# Nanobody substitutions against a glutaredoxin family protein

The target is a glutaredoxin family protein from a Gammaproteobacteria bacterium.

Target sequence: MPDIQIYSRPGCHMCEELIEEILPLVRGRAELEVLNIDTRQDWQEEYGTRVPVVEFDGRFICQHYLDRDALASVLDGIEG

Starting nanobody, numbered sequentially along the chain: QVKLEESGGGLVQAGGSLRLSCAASGSTSSIYYIGWFRQAPGKEREFVADILWSTDEAYYADSVKGRFTIYRDNYKNTVYLQMNSLKPEDTAVYYCNAFVLKELEHYWGQGTQVTVSS

Predicted structure:
């Protein structure tokens, strides 16, 4: 199961920018999954006005813009 | 719109080497990253390595770091995984995966079997 989930949608420029920023920070440290909310109605309802949304193991980290400090705390916690 | 074709799998002795190939065709300019996952029987598929299409920056799982190298051919839309110092634990079906960021789509190959005997 991937550690980090990014809820996103096609055509979302903020989503693309966040994904480009976060990918090099998490590769090699945690598994990341980018999710297309337009493939499921429940994701559209939950995340449609909030994308991009970053969660760790189902728990909220940040939305719209990457919170690097919050991400760093989560990644450091994986090591212990 | 992206098609991936793996090759290069086979049977090899522990300590040996293999090189996997993944040939990409179709809308290959849209690829954001491309790389390899593997799946052993009864286990979840796991990340092995990938490479950013535009920069050739490579990333590796800890279990393969120092033993495997991912790289692109300048002349072809082909990504290679050079696997050295192979261990029985590396036995799996290896899948090529390409991610197209603008579509949020993953494309997968059919898989190629790698078997490392002791």
């Amino acid at each position: 199961m991937p550690d980090i989930q990014i809820y996103s949608r096609p055509g979302c420029h903020m989503c693309e920018e966040l994904i480009e920023e976060i990918l090099p920070l998490v590769r090699g440290r945690a598994e990341l999954e980018v999710l297309n909310i337009d493939t499921r109605q429940d994701w559209q309802e939950e995340y449609g006005t909030r994308v991009p949304v970053v969660e760790f193991d189902g728990r909220f980290i940040c939305q719209h813009y990457l919170d690097r400090d919050a991400l760093a705390s989560v990644l450091d916690g994986i090591e212990g | 719109q992206v098609k991936l074709e793996e090759s290069g799998g086979g049977l090899v002795q522990a300590g040996g080497s293999l090189r996997l190939s993944c040939a990409a065709s179709g809308s290959t300019s849209s690829i954001y990253y491309i790389g390899w996952f593997r799946q052993a029987p009864g286990k979840e598929r796991e990340f092995v390595a990938d490479i950013l299409w535009s920069t050739d920056e490579a990333y590796y799982a800890d279990s393969v770091k120092g033993r495997f190298t991912i790289y692109r051919d300048n002349y072809k839309n082909t990504v290679y995984l050079q696997m050295n110092s192979l261990k029985p634990e590396d036995t799996a079906v290896y899948y090529c995966n390409a991610f197209v960021l603008k579509e949020l789509e993953h494309y997968w190959g059919q898989g190629t079997q790698v078997t490392v005997s002791s």

All structures and effects on binding described here were computed from models of the complex, and none was measured.

## Trial 1: Leu101Asn

The nanobody's Leu101, in CDR3, lay against Glu16, Ile19 and Glu20 on a target helix. With asparagine in its place, the design was predicted to bind worse than the start, which remained the running best. The model found no reliable pose. A small polar amide is probably a poor cover for Ile19 and the nonpolar stems of the glutamates.

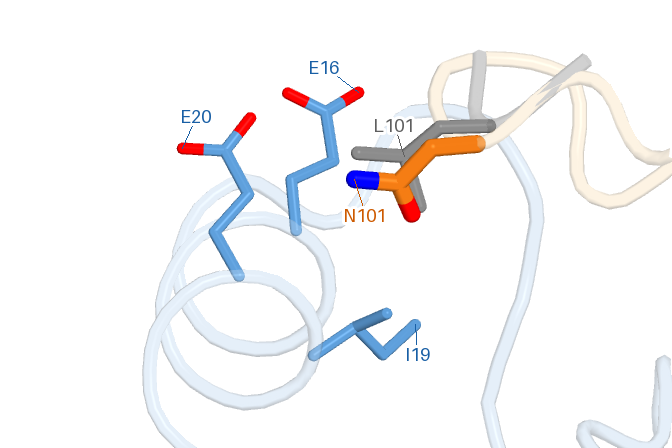
Leu101Asn beside target Glu16, Ile19 and Glu20, with the old side chain gray, the new one orange and target residues blue. The close-ups each come from a single predicted structure, whose polar contacts are dashed; the text counts only contacts that most of the models share.

## Trial 2: Tyr32Lys and Leu52Gln

Two nanobody residues changed together: Tyr32 in CDR1, which rested on the target's Glu20 and Leu23, and Leu52 in CDR2, which only grazed Leu23. By the model, the variant was less likely to bind than the running best. It could not be placed with confidence. Losing nonpolar surface around Leu23 may have hurt, but neither substitution can be singled out.

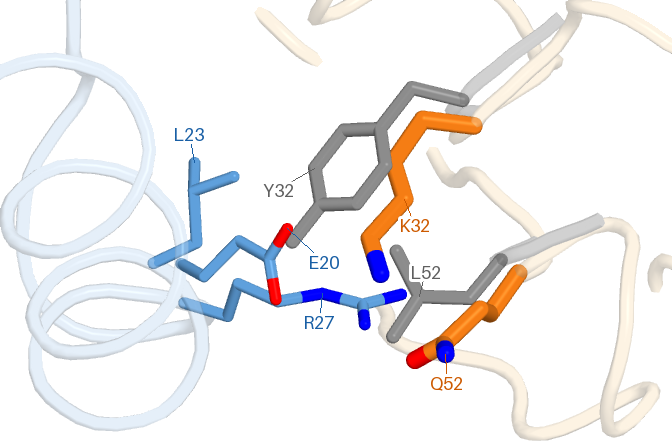
Tyr32Lys and Leu52Gln with target Glu20, Leu23 and Arg27.

## Trial 3: Leu104Phe

Phenylalanine replaced Leu104 of CDR3, which nestled among the target's Ser8, Arg9, Pro10, Val34 and Asn36. Predicted binding fell below that of the running best, and no dependable arrangement of the complex emerged. Both side chains are hydrophobic, so the ring's size or shape was the likelier problem.

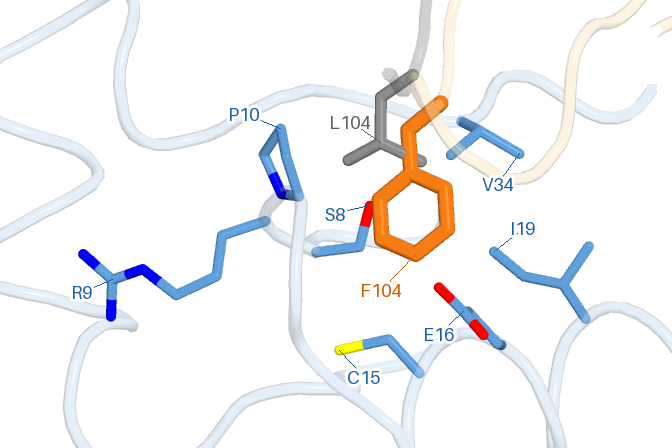
Leu104Phe with target Ser8, Arg9, Pro10, Cys15, Glu16, Ile19 and Val34.

## Trial 4: Tyr32Asn

The nanobody's Tyr32, in contact with target Glu20 and Leu23, was changed on its own to asparagine. The design was predicted to bind worse than the running best, and its position on the target was uncertain. Asparagine probably lacks the reach and broad face with which tyrosine covered the helix.

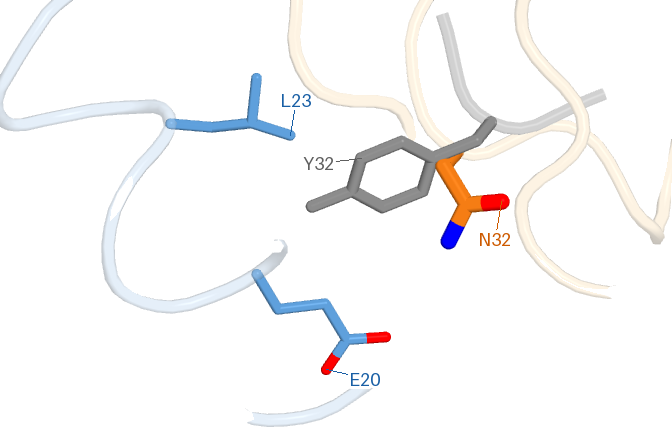
Tyr32Asn near target Glu20 and Leu23.

## Trial 5: Glu103Thr

Glu103 in CDR3, which only brushed the target's Pro10 and Asn36, became threonine. This design was predicted to bind far better and became the running best.

Thr103 touched the same residues just as lightly. Elsewhere, the nanobody's framework residue Phe47 came to rest on target Arg27, and its Lys102 packed against target Glu16, already its salt-bridge partner. Nanobody Tyr32 lost contact with target Leu23. The contacts at position 103 do not explain the gain. Removing a negative charge near an acidic target may have helped, or the loop may have settled differently.

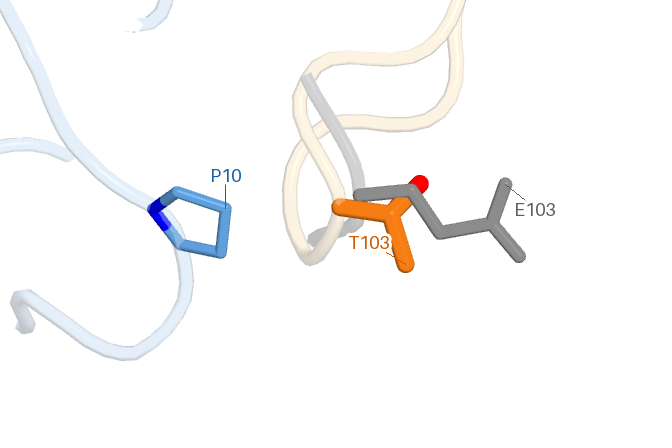
Glu103Thr beside target Pro10.

## Trial 6: Ser30Ala

Alanine replaced Ser30, a CDR1 residue with no consistent target contact. The variant was predicted to bind about as well as the running best and was not kept. Ala30 also stayed clear of the target, suggesting that the serine hydroxyl contributed little.

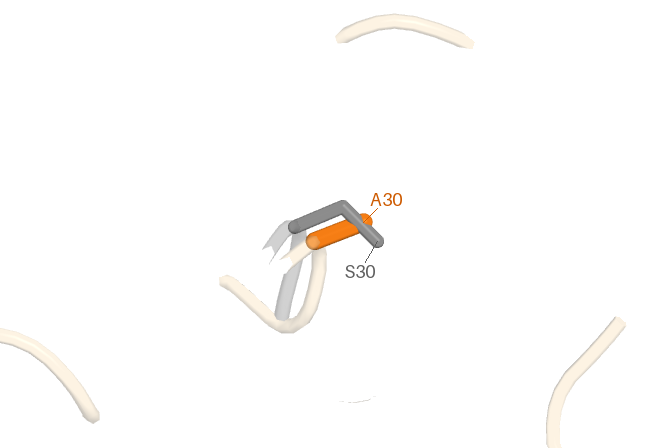
Ser30Ala, with no target residue close enough to be drawn.

## Trial 7: Thr103Phe and Leu104Ile

These substitutions were neighbors in CDR3. Thr103 skimmed the target's Pro10 and Asn36, while Leu104 sat against Ser8, Arg9 and Asn36 in this comparison. The predicted likelihood of binding was essentially unchanged, so the running best stood.

Phe103 remained peripheral, and Ile104 touched Leu104's partners along with target Pro10 and Val34. The nanobody's Lys102 lost both its packing and its salt bridge with target Glu16. Isoleucine, so like leucine in size and chemistry, seemed acceptable, although opposing effects could have canceled.

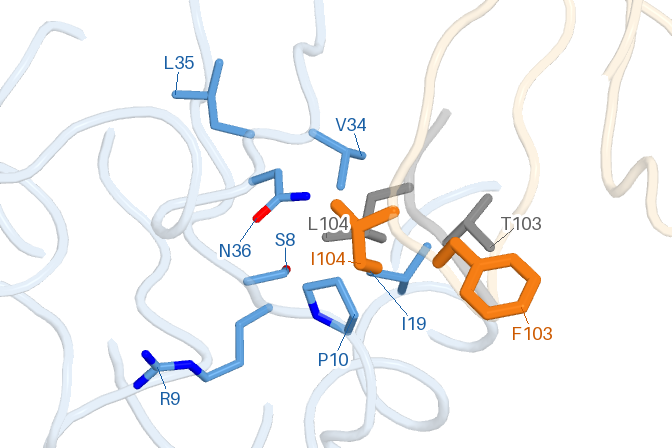
Thr103Phe and Leu104Ile with target Ser8, Arg9, Pro10, Ile19, Val34, Leu35 and Asn36.

## Trial 8: His106Tyr

His106 in CDR3 had no stable contact with the target and was changed to tyrosine. By the model, the result was far more likely to bind. It became the running best, carrying Glu103Thr with it.

Tyr106 packed against the target's Val34 and formed a hydrogen bond to that residue's backbone. The nanobody's Phe47 also gained contact with target Gly28. Val34 lies in a strand, and tyrosine probably suits it because it offers both a ring for the nonpolar side chain and, with more reach than histidine, a hydroxyl for exposed backbone.

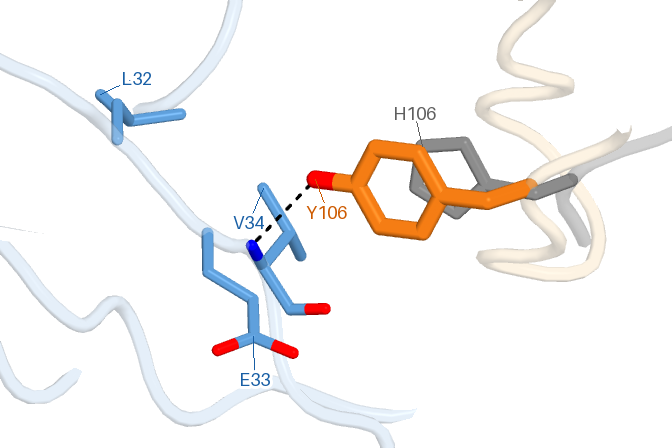
His106Tyr alongside target Leu32, Glu33 and Val34.

## Trial 9: Leu52Tyr and Phe99Pro

In the nanobody, Leu52 lightly touched target Leu23, and Phe99 of CDR3 leaned on target Val34. Changing them to tyrosine and proline made predicted binding far worse than for the running best. No trustworthy pose was found. Proline removes the aromatic ring and constrains the backbone, while tyrosine adds bulk near the target helix, so either could have been responsible.

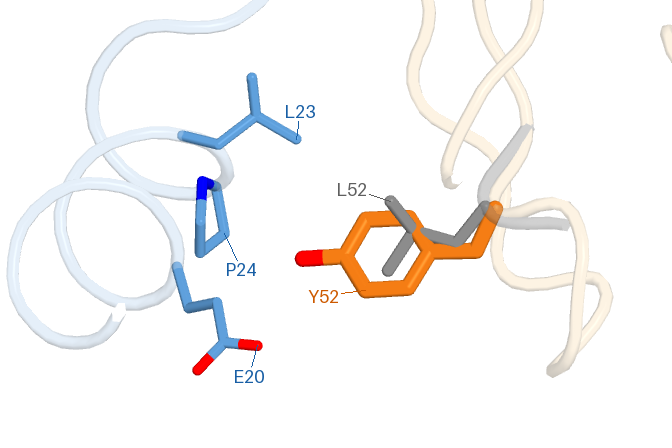
Leu52Tyr, laid onto the earlier design's pose, with target Glu20, Leu23 and Pro24.

## Trial 10: Tyr32Val and Leu104His

The nanobody's Tyr32 now lay on target Glu20, and its Leu104 contacted target Ser8, Arg9, Pro10, Val34 and Asn36. With valine and histidine at these positions, the design was much less likely to bind than the running best, by the model.

Val32 touched target Leu23 instead of Glu20. His104 kept leucine's partners and added a hydrogen bond to Ser8, and nanobody Leu52 reached target Pro24. However, nanobody Tyr33 lost its packing on target Leu23 and its hydrogen bond to Arg27, and nanobody Phe47 also came off Arg27. This loosening may have outweighed the new contacts, though it cannot be assigned to either substitution.

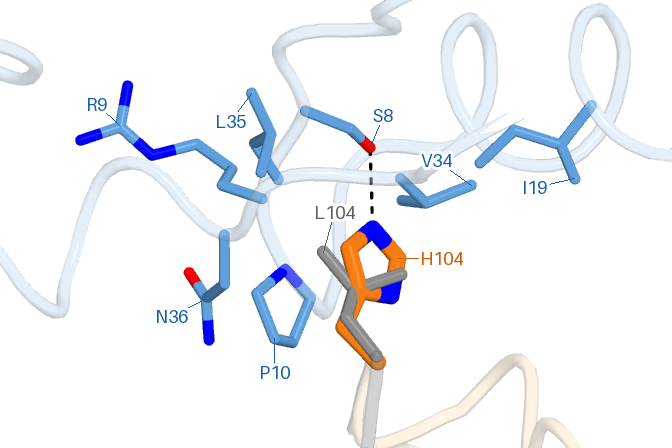
Leu104His among target Ser8, Arg9, Pro10, Ile19, Val34, Leu35 and Asn36.

## Trial 11: Asp56Gly

Asp56 in CDR2, which made no lasting target contact, was reduced to glycine. The model saw little difference in binding, and the running best was retained. Gly56 did not engage the target either, so charge and flexibility here appeared to matter little.

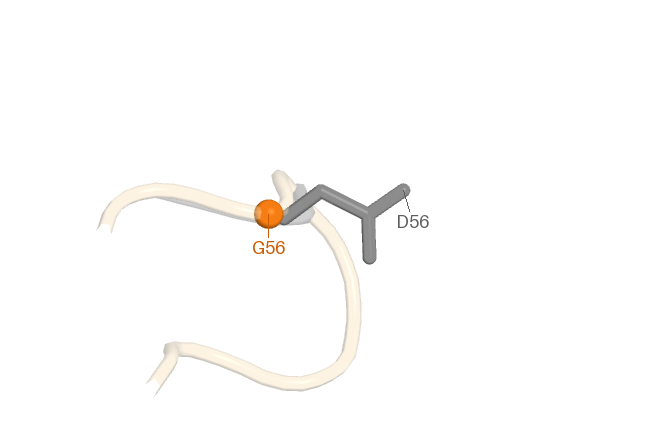
Asp56Gly, with no target residue near enough to show.

## Trial 12: Leu104Phe

Phenylalanine was tried again, now with Thr103 and Tyr106 in the nanobody. The leucine it replaced touched target Ser8, Arg9, Pro10, Val34 and Asn36. This variant was predicted to bind far worse than the running best.

Phe104 kept all those contacts and also reached target Ile19, so missing contacts do not explain the loss. Together with trial 3, this suggests that a large, flat ring fits the site poorly. Touching more of the target need not mean fitting it better.

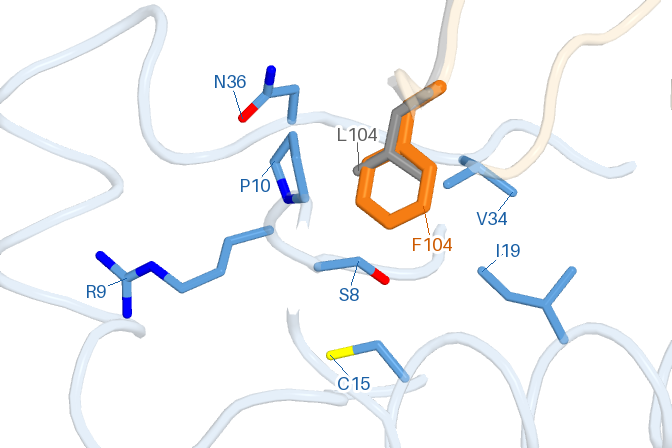
Leu104Phe with target Ser8, Arg9, Pro10, Cys15, Ile19, Val34 and Asn36.

## Trial 13: Leu104Glu

The nanobody's Leu104, in the same site between target residues Ser8 to Pro10 and Val34 and Asn36, became glutamate. The model rated the design less likely to bind than the running best.

Glu104 formed hydrogen bonds to the target's Ser8 and the backbone of Arg9. It kept the other packing contacts except Asn36. The new bonds probably did not repay the cost of pulling a charged group partly out of water and giving up leucine's nonpolar surface.

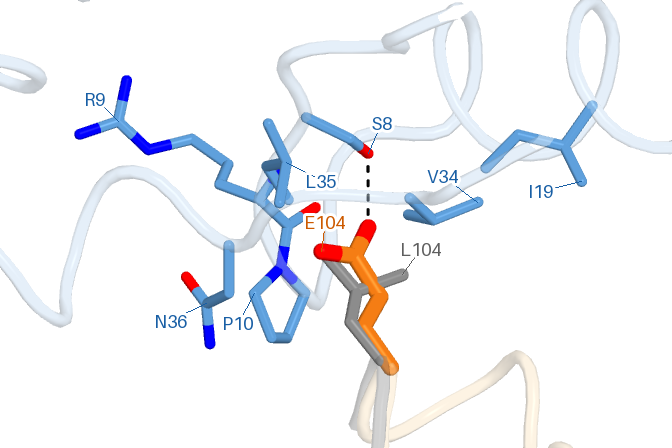
Leu104Glu with target Ser8, Arg9, Pro10, Ile19, Val34, Leu35 and Asn36.

## Trial 14: Leu101His

Histidine replaced the nanobody's Leu101, which covered target Glu16, Ile19 and Glu20. Binding was predicted to be far worse than for the running best, and the model could not settle on a pose. As with asparagine, a polar group seemed ill suited to the surface around Ile19, despite the acidic residues nearby.

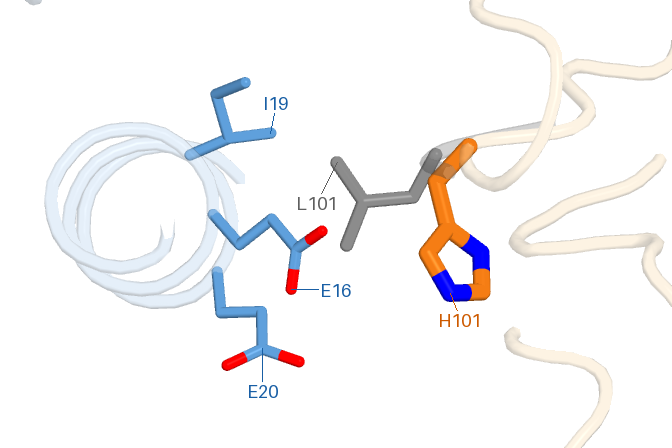
Leu101His, laid onto the earlier design's pose, beside target Glu16, Ile19 and Glu20.

## Trial 15: Tyr33Glu and Phe99Tyr

Tyr33 in CDR1 packed against the target's Leu23 and Arg27 and hydrogen-bonded to Arg27, while nanobody Phe99 contacted target Val34. With glutamate and tyrosine substituted, the predicted likelihood of binding dropped far below the running best's.

No convincing complex was modeled. Glutamate could in principle pair with Arg27, but it offers little cover for Leu23 and adds negative charge where the nanobody's Asp50 already made that salt bridge. The extra hydroxyl at position 99 may also have contributed.

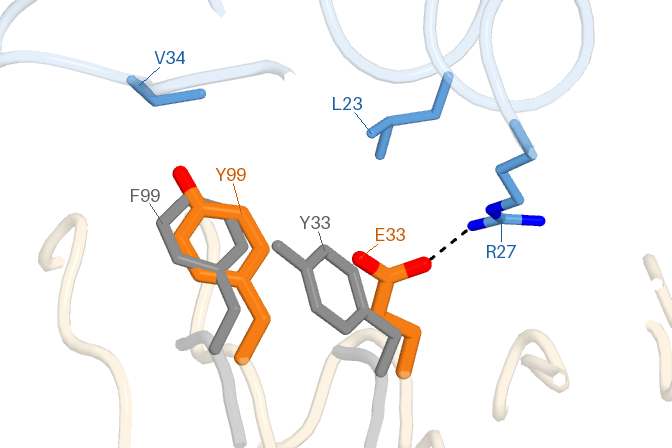
Tyr33Glu and Phe99Tyr with target Leu23, Arg27 and Val34.

## Trial 16: Tyr33Met and Leu104Gly

Methionine replaced the nanobody's Tyr33, the partner of target Leu23 and Arg27. Glycine replaced its Leu104, which touched target Ser8, Arg9, Pro10, Val34 and Asn36. The design was predicted to bind much worse than the running best and had no reliable pose. Methionine lacks tyrosine's ring and hydroxyl, and glycine would leave leucine's site empty, so both may have cost something.

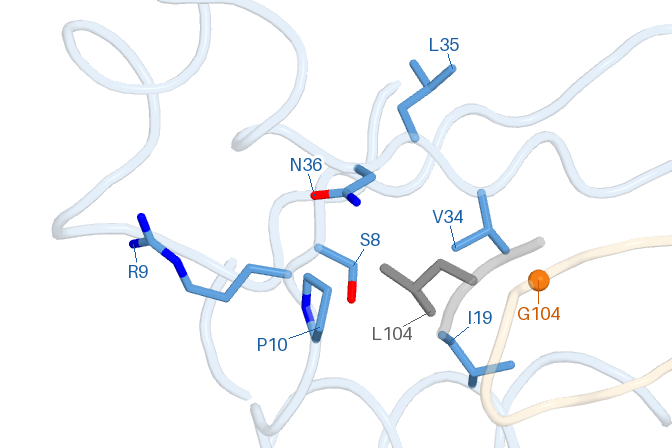
Leu104Gly with target Ser8, Arg9, Pro10, Ile19, Val34, Leu35 and Asn36.

## Trial 17: Leu101Gly

This substitution removed the nanobody side chain that lay across target Glu16, Ile19 and Glu20. By the model, the variant was far less likely to bind than the running best. Its placement was again uncertain. Glycine adds no polar side chain, so the shared problem with asparagine and histidine was probably the loss of leucine's hydrophobic packing, perhaps worsened here by a more flexible loop.

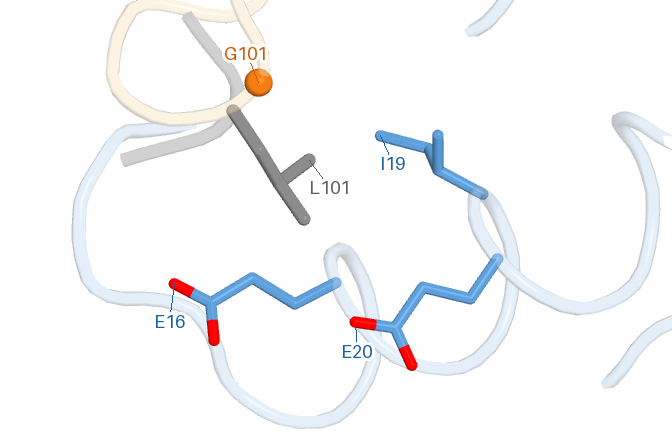
Leu101Gly near target Glu16, Ile19 and Glu20.

## Trial 18: Ala58Lys and Glu105Asp

Neither Ala58 in CDR2 nor Glu105 in CDR3 made consistent target contact. With lysine and aspartate in their places, the design was predicted to bind better, and it became the running best.

Neither new residue engaged the target, but the nanobody's Leu52 now packed against target Leu23. Direct contacts at the changed positions do not explain the gain. Added positive charge or a small shift in the loops might, but the substitutions were not tested separately.

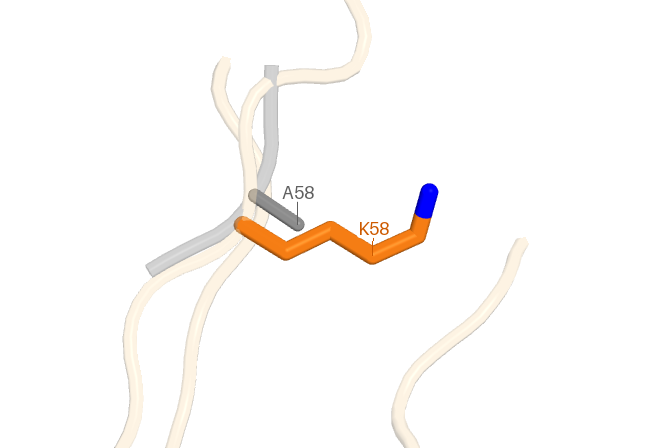
Ala58Lys, with no target residue close enough to be drawn.

## The overall best design

The best design carried Ala58Lys, Glu103Thr, Glu105Asp and His106Tyr. It was predicted to bind far better than the start, and its interface was modeled with confidence.

Final sequence: QVKLEESGGGLVQAGGSLRLSCAASGSTSSIYYIGWFRQAPGKEREFVADILWSTDEKYYADSVKGRFTIYRDNYKNTVYLQMNSLKPEDTAVYYCNAFVLKTLDYYWGQGTQVTVSS

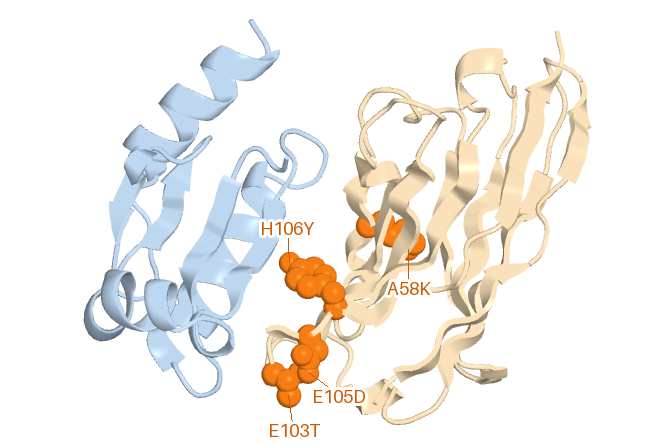
The final complex, with the target pale blue, the nanobody pale orange and side chains that differ from the start as orange spheres.

## What this target wants from a binder

The predictions favor aliphatic side chains at two CDR3 positions. Leu101 covered the target helix at Glu16, Ile19 and Glu20, and Leu104 fitted among target Ser8, Arg9, Pro10, Val34 and Asn36, where isoleucine may also serve. Beside them, the nanobody's Lys102 supplied a positive partner for target Glu16. Target Val34 was met by aromatic residues, Phe99 and Tyr106, the latter also bonding to its backbone.

From target Glu20 to Gly28, the modeled interface relied on the nanobody's Tyr32, Tyr33, Phe47, Leu52 and Tyr59 for packing. Target Arg27 received a hydrogen bond from Tyr33 and a salt bridge from Asp50. In the framework, Glu44 bonded to the backbone of target Met1, and the backbone of Phe47 to target Glu31. Several of these nanobody residues were never varied, so their importance is inferred from contacts alone.

The predictions argue against polar residues or glycine at nanobody position 101, phenylalanine or glutamate at 104, and asparagine at 32. They also suggest keeping Tyr33 and Phe99, although these were only changed in pairs. Positions 30 and 56 tolerated the changes tried. Overall, the predictions favor leaving the central packing intact and improving its edges, with an uncharged residue such as threonine at 103 and a tyrosine at 106.